Minibinder variants against a Bet v I/Major latex protein domain-containing protein

Target sequence, from Pentapetalae (possibly one domain of the full protein): MALTGKLEVEMEINSPADKFYNIFRRQAHHIPNICSDKVHQIDVHEGDWETPGSVKNWGYTLGGTSMSLKETVESVDDENKSITFKVVDGEIMNHFKCFKSNLQVKAKDEGSLVKWSLEYEKVNKDVPNPDAYLEFAVNVTKDIESHYLKA

Starting minibinder sequence, 84 residues: SIDDLKFSVSYRFSDDGRTVQADLRINGQLVPLELIARDPRDLRVWQNTLPVRVDGEDYLVTVTIVRRDDGGVRVIVTVEDDDQ

Co-folded model of the target and the binder:
Amino acid sequence: MALTGKLEVEMEINSPADKFYNIFRRQAHHIPNICSDKVHQIDVHEGDWETPGSVKNWGYTLGGTSMSLKETVESVDDENKSITFKVVDGEIMNHFKCFKSNLQVKAKDEGSLVKWSLEYEKVNKDVPNPDAYLEFAVNVTKDIESHYLKA
Amino acid sequence: SIDDLKFSVSYRFSDDGRTVQADLRINGQLVPLELIARDPRDLRVWQNTLPVRVDGEDYLVTVTIVRRDDGGVRVIVTVEDDDQ
């Protein structure tokens, strides 16, 4: 039974790549207003909204349960619109010794290609794969897309 | 290790929609595979799982393609490290 694994999803959206990437890269404070039924709160715990190594608190609902976590921006590649977040605290760590997510956005002729990757190590073999978090990322992506399409 | 793996998938649906011919690329290594409809009466999910060796390490890789109600397609790659 594998304890380490990676889940990845790739999806097309109709929003511009730069705008979508910048929400997560510099403007995460907008996410609770865009995705209020899923993300209730994001606060800066250390640093600021933009600097790599900054730590943010997230309050969110997953599967009907309110939770929180702290994540740090582990790495950024603005040229390739890629950003990696690492969980450093939260209920999610009761199940995962390590949990990271990566966002990569690529421009297309029309719209964008969004890729989310979740990389994890389970605390034990009975922990299910974090498919719910992947679906959460997908649903947040759709809410952000819808937000920009209303403009 | 898993954090060093980079994926891309290109794909083509068969004429009858029962299968998808996929080219999985892992760190430049091309792995062709055929995805099979999970339910032949409900052509919305195609999947296959195979072992892959990348840079001397063994992984179990699942590729899933999902056709959504809005006409969009999601490609999902799942990787498990068999090193424990």

The site lay along the target's first strand, from T4 to E12, and included K115, E119 and Y120 on another stretch of strand. Helical residues L134, V138, N139 and K142 and loop residues A2, K125 and N129 completed it. All structures here, and every gain, loss or tie, were estimated by computation and not measured. Each variant was compared with the parent, meaning the best design up to that point.

The first variant carried I2E, in a loop at the binder's N-terminus. The starting design could not be placed reliably on the target, so I2 had no assignable partners. Computed binding went down. The variant had no reliable placement either, which left no contacts to explain the cost of trading a hydrophobic side chain for an acid. The starting design remained the parent.

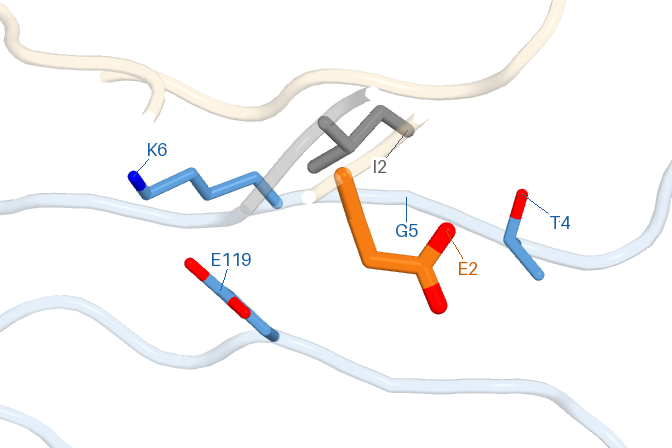
I2E with target T4, G5, K6 and E119, showing the old side chain in gray, the new one in orange and target residues in blue. Here and below, any dashes link polar atoms that lie close in one sampled model; a bond that most other predictions lack is treated as absent in the text.

R74L replaced an arginine on the binder's sixth strand, again without a dependable picture of what the old residue touched. The variant came out far ahead in the prediction and became the parent. L74 rested against V9 and M11 of the target's strand and V138 of its helix. These side chains form a hydrophobic patch, which probably suited leucine much better than a long, charged arginine that is costly to remove from water.

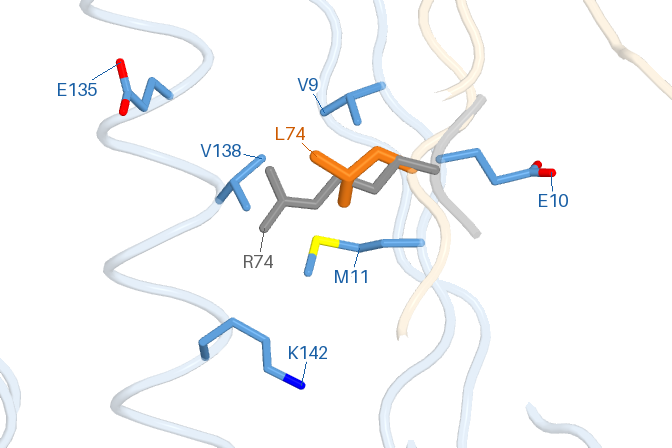
R74L with target V9, E10, M11, E135, V138 and K142.

L74Y put an aromatic ring in place of the leucine that touched target V9, M11 and V138. This variant was expected to be a much weaker binder, and L74 was kept. Y74 reached the same residues and added a hydrogen bond to target K142, while binder Q84 gained contact with target A2. The extra contacts did not translate into a better prediction, perhaps because the large, rigid ring with its polar tip fitted the patch poorly.

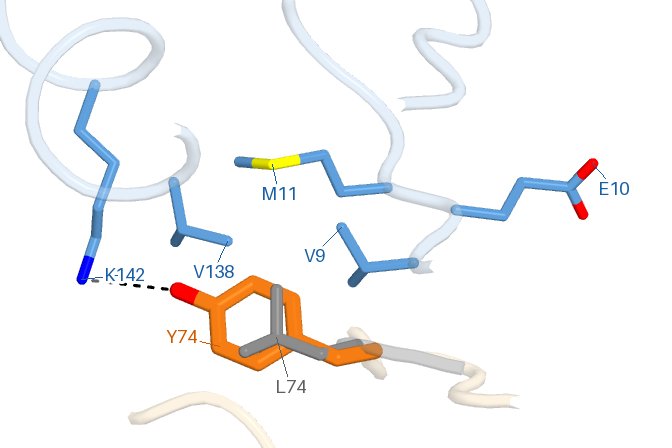
L74Y beside target V9, E10, M11, V138 and K142.

D3K reversed the charge of a binder loop residue that sat near target E119, another acid. The prediction was essentially unchanged, and the edit was not carried forward. K3 only grazed target K6 and E119. Removing a repulsion between like charges might have been expected to help, but in a loop that could probably move and stay hydrated, the repulsion may have cost little.

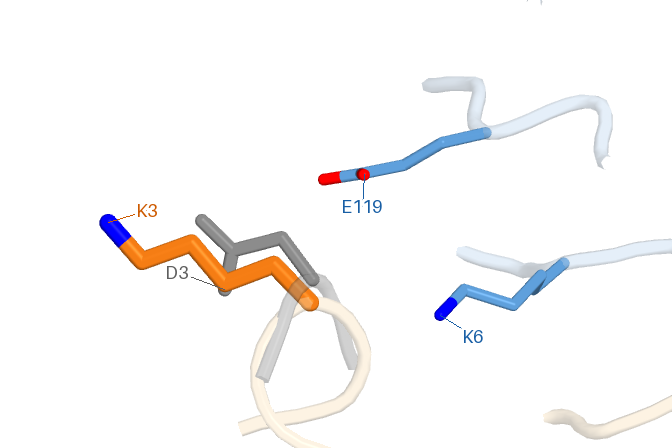
D3K with target K6 and E119.

L74V shortened the binder side chain lying against target V9, M11 and V138. Computed binding fell sharply, so the parent stood. V74 retained contact with M11 alone, although binder I76 now touched target L134. Valine was probably too short to span the patch between strand and helix. Together with arginine and tyrosine, it suggested that this position needed both a nonpolar side chain and a close match in size.

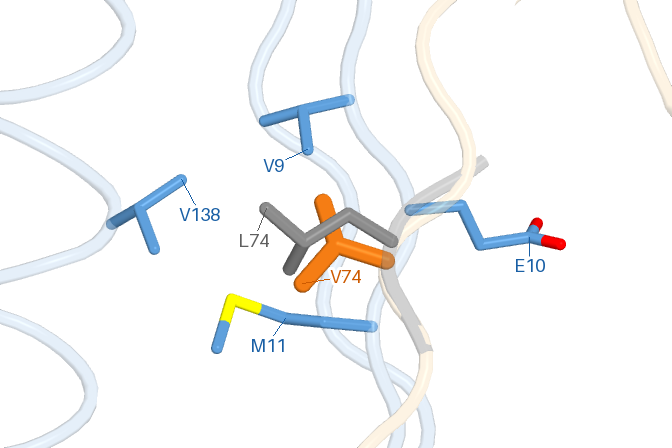
L74V alongside target V9, E10, M11 and V138.

V79P changed a residue farther along the sixth strand, where the valine lay against target K6 and formed a main-chain hydrogen bond with it. The variant came out far behind in the prediction and was dropped. The binder adopted a different pose, with P79 against target A2 and T4. Proline lacks a backbone amide hydrogen and fits poorly in a regular strand, so it plausibly disrupted the pairing between binder and target strands.

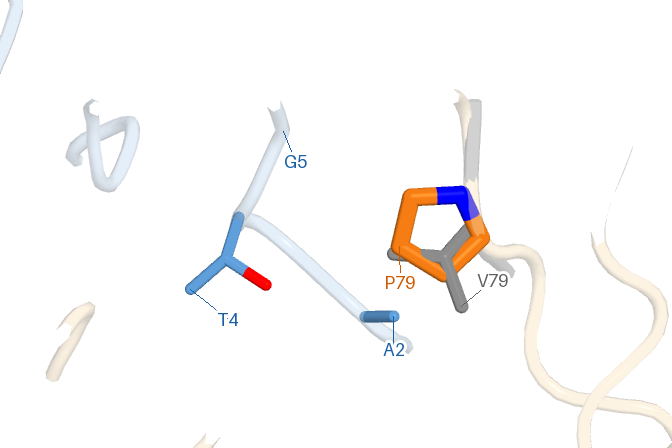
V79P, with the parent superimposed on the variant, and target A2, T4 and G5.

T78L exchanged a small, polar residue on the sixth strand, in contact with target L7, for a longer hydrophobic one. Computed binding went up, and this variant, carrying both R74L and T78L, became the parent. L78 also lay against L7. Elsewhere, binder R68 gained contact with target K142 and binder I76 with target L134, while binder E80 lost a hydrogen bond to target N129. Leucine likely covered the nonpolar L7 better than threonine had.

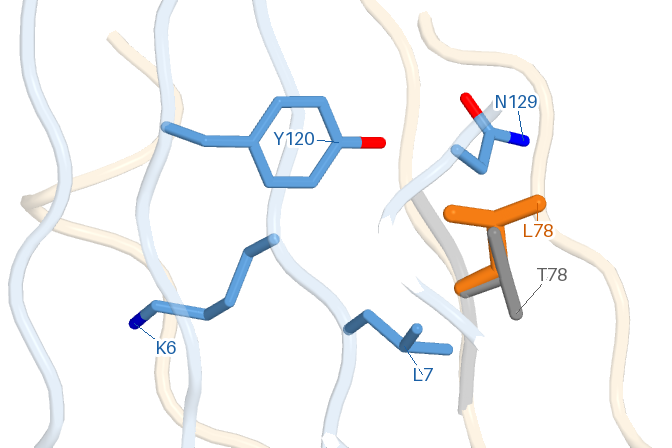
T78L with target K6, L7, Y120 and N129.

E80Y replaced the sixth-strand glutamate that leaned on target A2. The variant came out level with the parent in the prediction and was not adopted. Y80 touched A2 as well, and binder V79 settled against target K6. The ring found no new partner, which suggested that extra nonpolar surface had little to offer here.

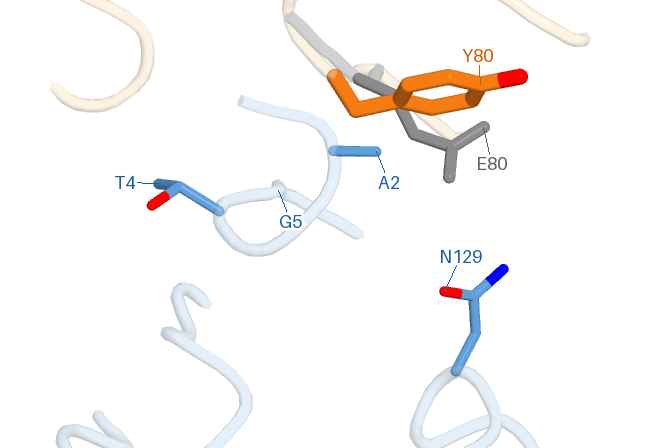
E80Y near target A2, T4, G5 and N129.

V79D introduced an acid where the binder's main chain was hydrogen bonded to that of target K6. A much weaker binder was predicted, and V79 stayed. The pose changed, leaving D79 only in faint contact with target A2 and T4. Aspartate has the amide hydrogen that proline lacks, so that atom could not account for both results. Both residues favor strands less than valine does, a more likely common cause.

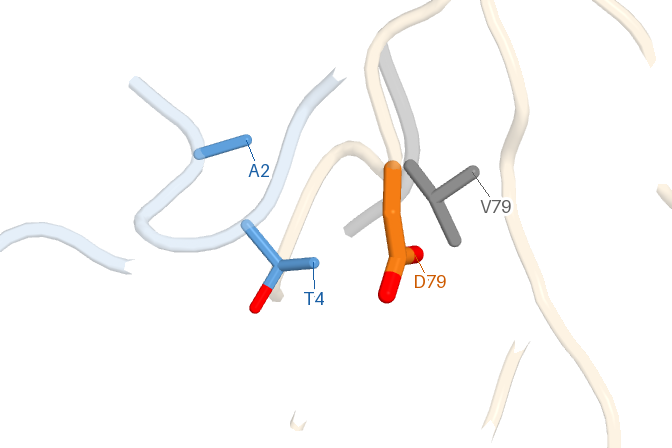
V79D, with the parent superimposed on the variant, and target A2 and T4.

E80V placed a small, branched side chain at the binder position touching target A2. Computed binding held steady, and the parent kept E80. V80 made the same contact with A2. Since an acid, an aromatic and a small aliphatic residue all fared alike, this contact seemed to depend little on side-chain chemistry.

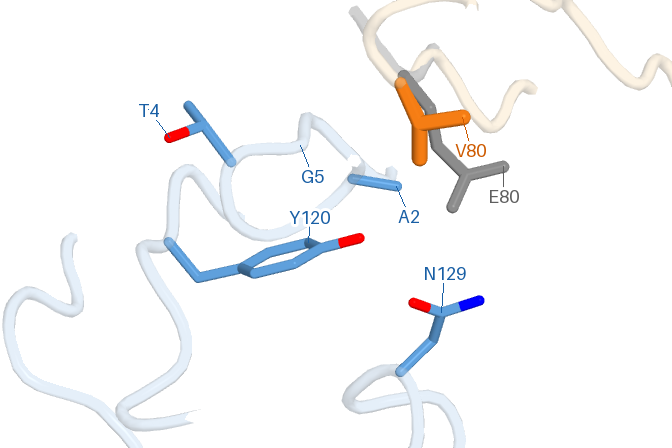
E80V with target A2, T4, G5, Y120 and N129.

I76F enlarged the sixth-strand residue that sat against target V9 and L134. The variant came out behind in the prediction, and I76 was retained. F76 touched the same residues, so the contacts alone did not explain the loss. One possibility was that a flat ring fitted between the target's strand and helix less comfortably than the compact isoleucine, which also suits a strand well.

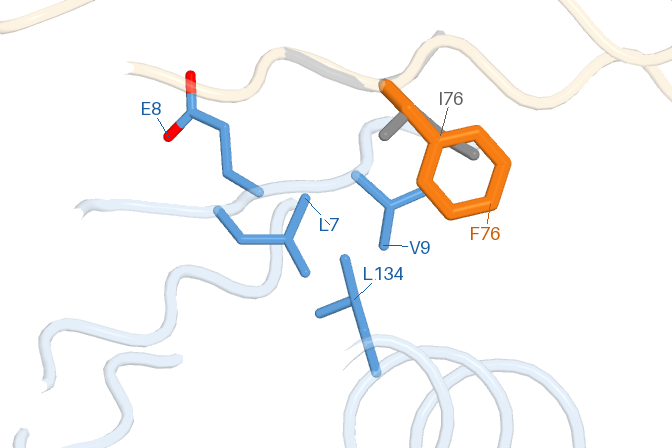
I76F beside target L7, E8, V9 and L134.

Q84E added a negative charge at the binder's C-terminal residue, which only brushed target K125. The edit made no appreciable difference to computed binding and was left out. E84 had no persistent contact with the target. A salt bridge to the lysine was conceivable, but the chain end was probably too mobile to hold one.

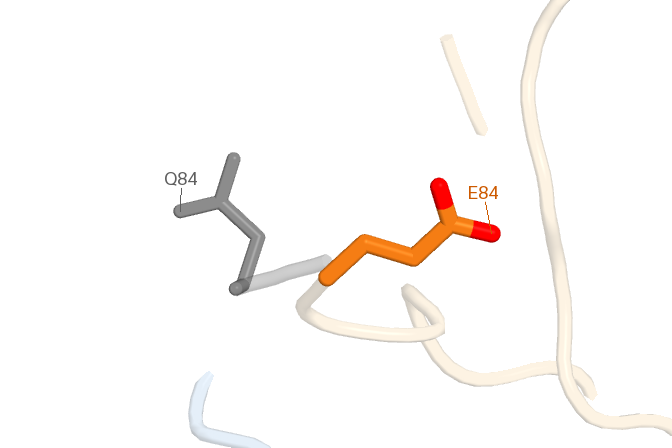
Q84E, with the parent superimposed on the variant and no target residue near enough to draw.

V79E put glutamate in place of the valine whose backbone paired with target K6. Computed binding dropped steeply, and the parent was unchanged. The binder took a different pose, in which the backbone of E79 bonded to that of target T4. All three replacements of V79 had thus altered the pose. Valine's preference for strands, perhaps with its nonpolar surface, appeared to keep the two strands aligned, and a charge opposite to that of K6 was no substitute.

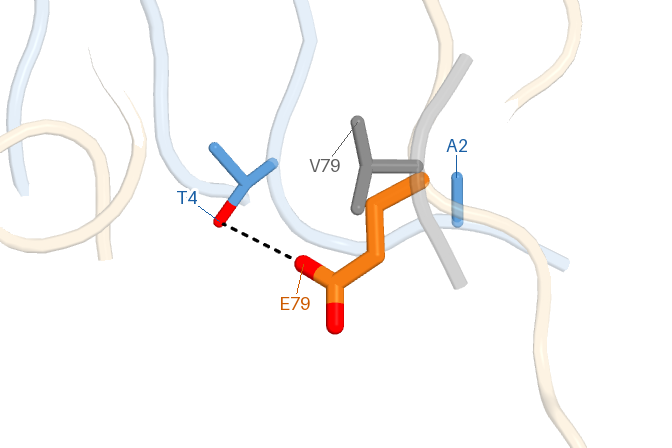
V79E, with the parent superimposed on the variant, and target A2 and T4.

V73M lengthened a sixth-strand residue that made only glancing contact with target E10, M11 and E12. The variant was expected to bind about as well as the parent, which kept V73. M73 skimmed the same residues. Neighboring side chains in a strand point in opposite directions, so this one probably faced away from the patch occupied by binder L74.

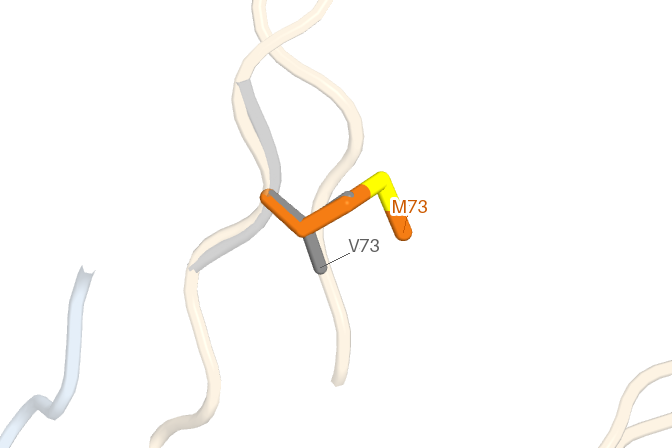
V73M, with no target residue near enough to draw.

L78V shortened the binder leucine resting on target L7. The result was predicted to be a weaker binder, and L78 was retained. V78 still touched L7, but binder I76 lost contact with target L134, as did binder E80 with target A2. Valine resembles the original threonine in shape and lacks its hydroxyl, so the advantage of leucine probably involved reach as well as hydrophobicity.

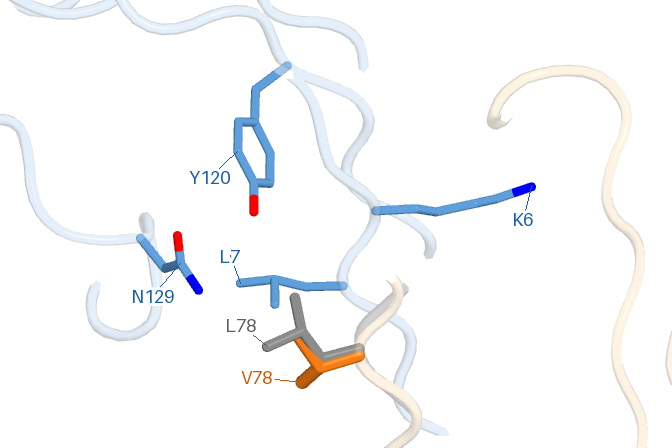
L78V with target K6, L7, Y120 and N129.

D81E extended an acidic side chain on the sixth strand that lightly touched target A2 and T4. Computed binding stayed about where it was, and the edit was not kept. E81 remained just as marginal a partner for A2 and T4. With the charge preserved at the fringe of the interface, the added length apparently mattered little.

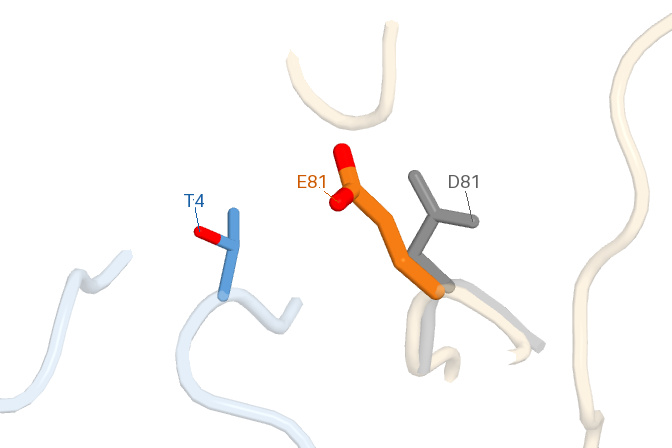
D81E with target T4.

L78F set an aromatic ring at the binder position lying against target L7. The prediction put it on a par with the parent, so L78 stayed. F78 touched L7 and also target N129, and binder V79 gained contact with target K6. Binder R68 and I76, however, lost their contacts with target K142 and L134, respectively. These changes may have offset each other. The position seemed to accept either larger hydrophobic residue in preference to threonine or valine.

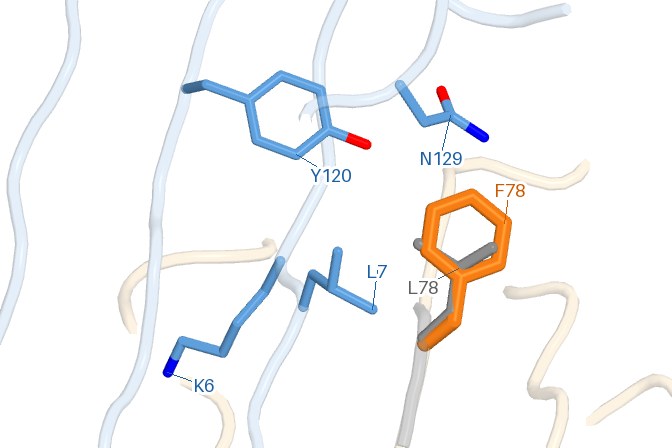
L78F alongside target K6, L7, Y120 and N129.

The best design overall carried R74L and T78L, and had this sequence: SIDDLKFSVSYRFSDDGRTVQADLRINGQLVPLELIARDPRDLRVWQNTLPVRVDGEDYLVTVTIVRRDDGGVLVIVLVEDDDQ

It came out far ahead of the starting design in the prediction, with a confidently modelled interface. Its sixth strand ran antiparallel to the target's first, with backbone hydrogen bonds from binder V75, V77 and V79 to target E10, E8 and K6, respectively. Near the binder's N-terminus, I2 lay over target T4, G5 and K6, and the backbone of L5 bonded to target K6. Binder F7 rested on target K6 and E8, and its backbone bonded to target K115. On the helix side, target K142 touched binder R68 and formed a salt bridge with binder D70.

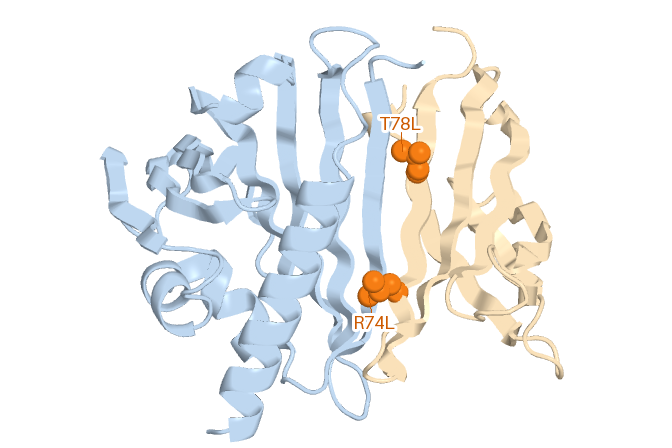
The whole final complex, with the target in pale blue, the binder in pale orange and the side chains changed by R74L and T78L as orange spheres.

Overall, the predictions favored a binder strand that paired with target K6 through E10 and presented hydrophobic side chains at positions 74, 76 and 78. Position 74 called for leucine against target V9, M11 and V138, with arginine, tyrosine and valine all far behind. Position 76 did better with isoleucine than phenylalanine against target V9 and L134, while position 78 needed the reach of leucine or phenylalanine over target L7. The predictions also favored keeping valine at 79, avoiding proline or acids there, and keeping isoleucine over glutamate at 2, although that comparison lacked a reliable pose. The edits tried at binder positions 3, 73, 80, 81 and 84 changed little. Computed binding depended most on a well-aligned strand and nonpolar side chains sized to the surface between the target's strand and helix.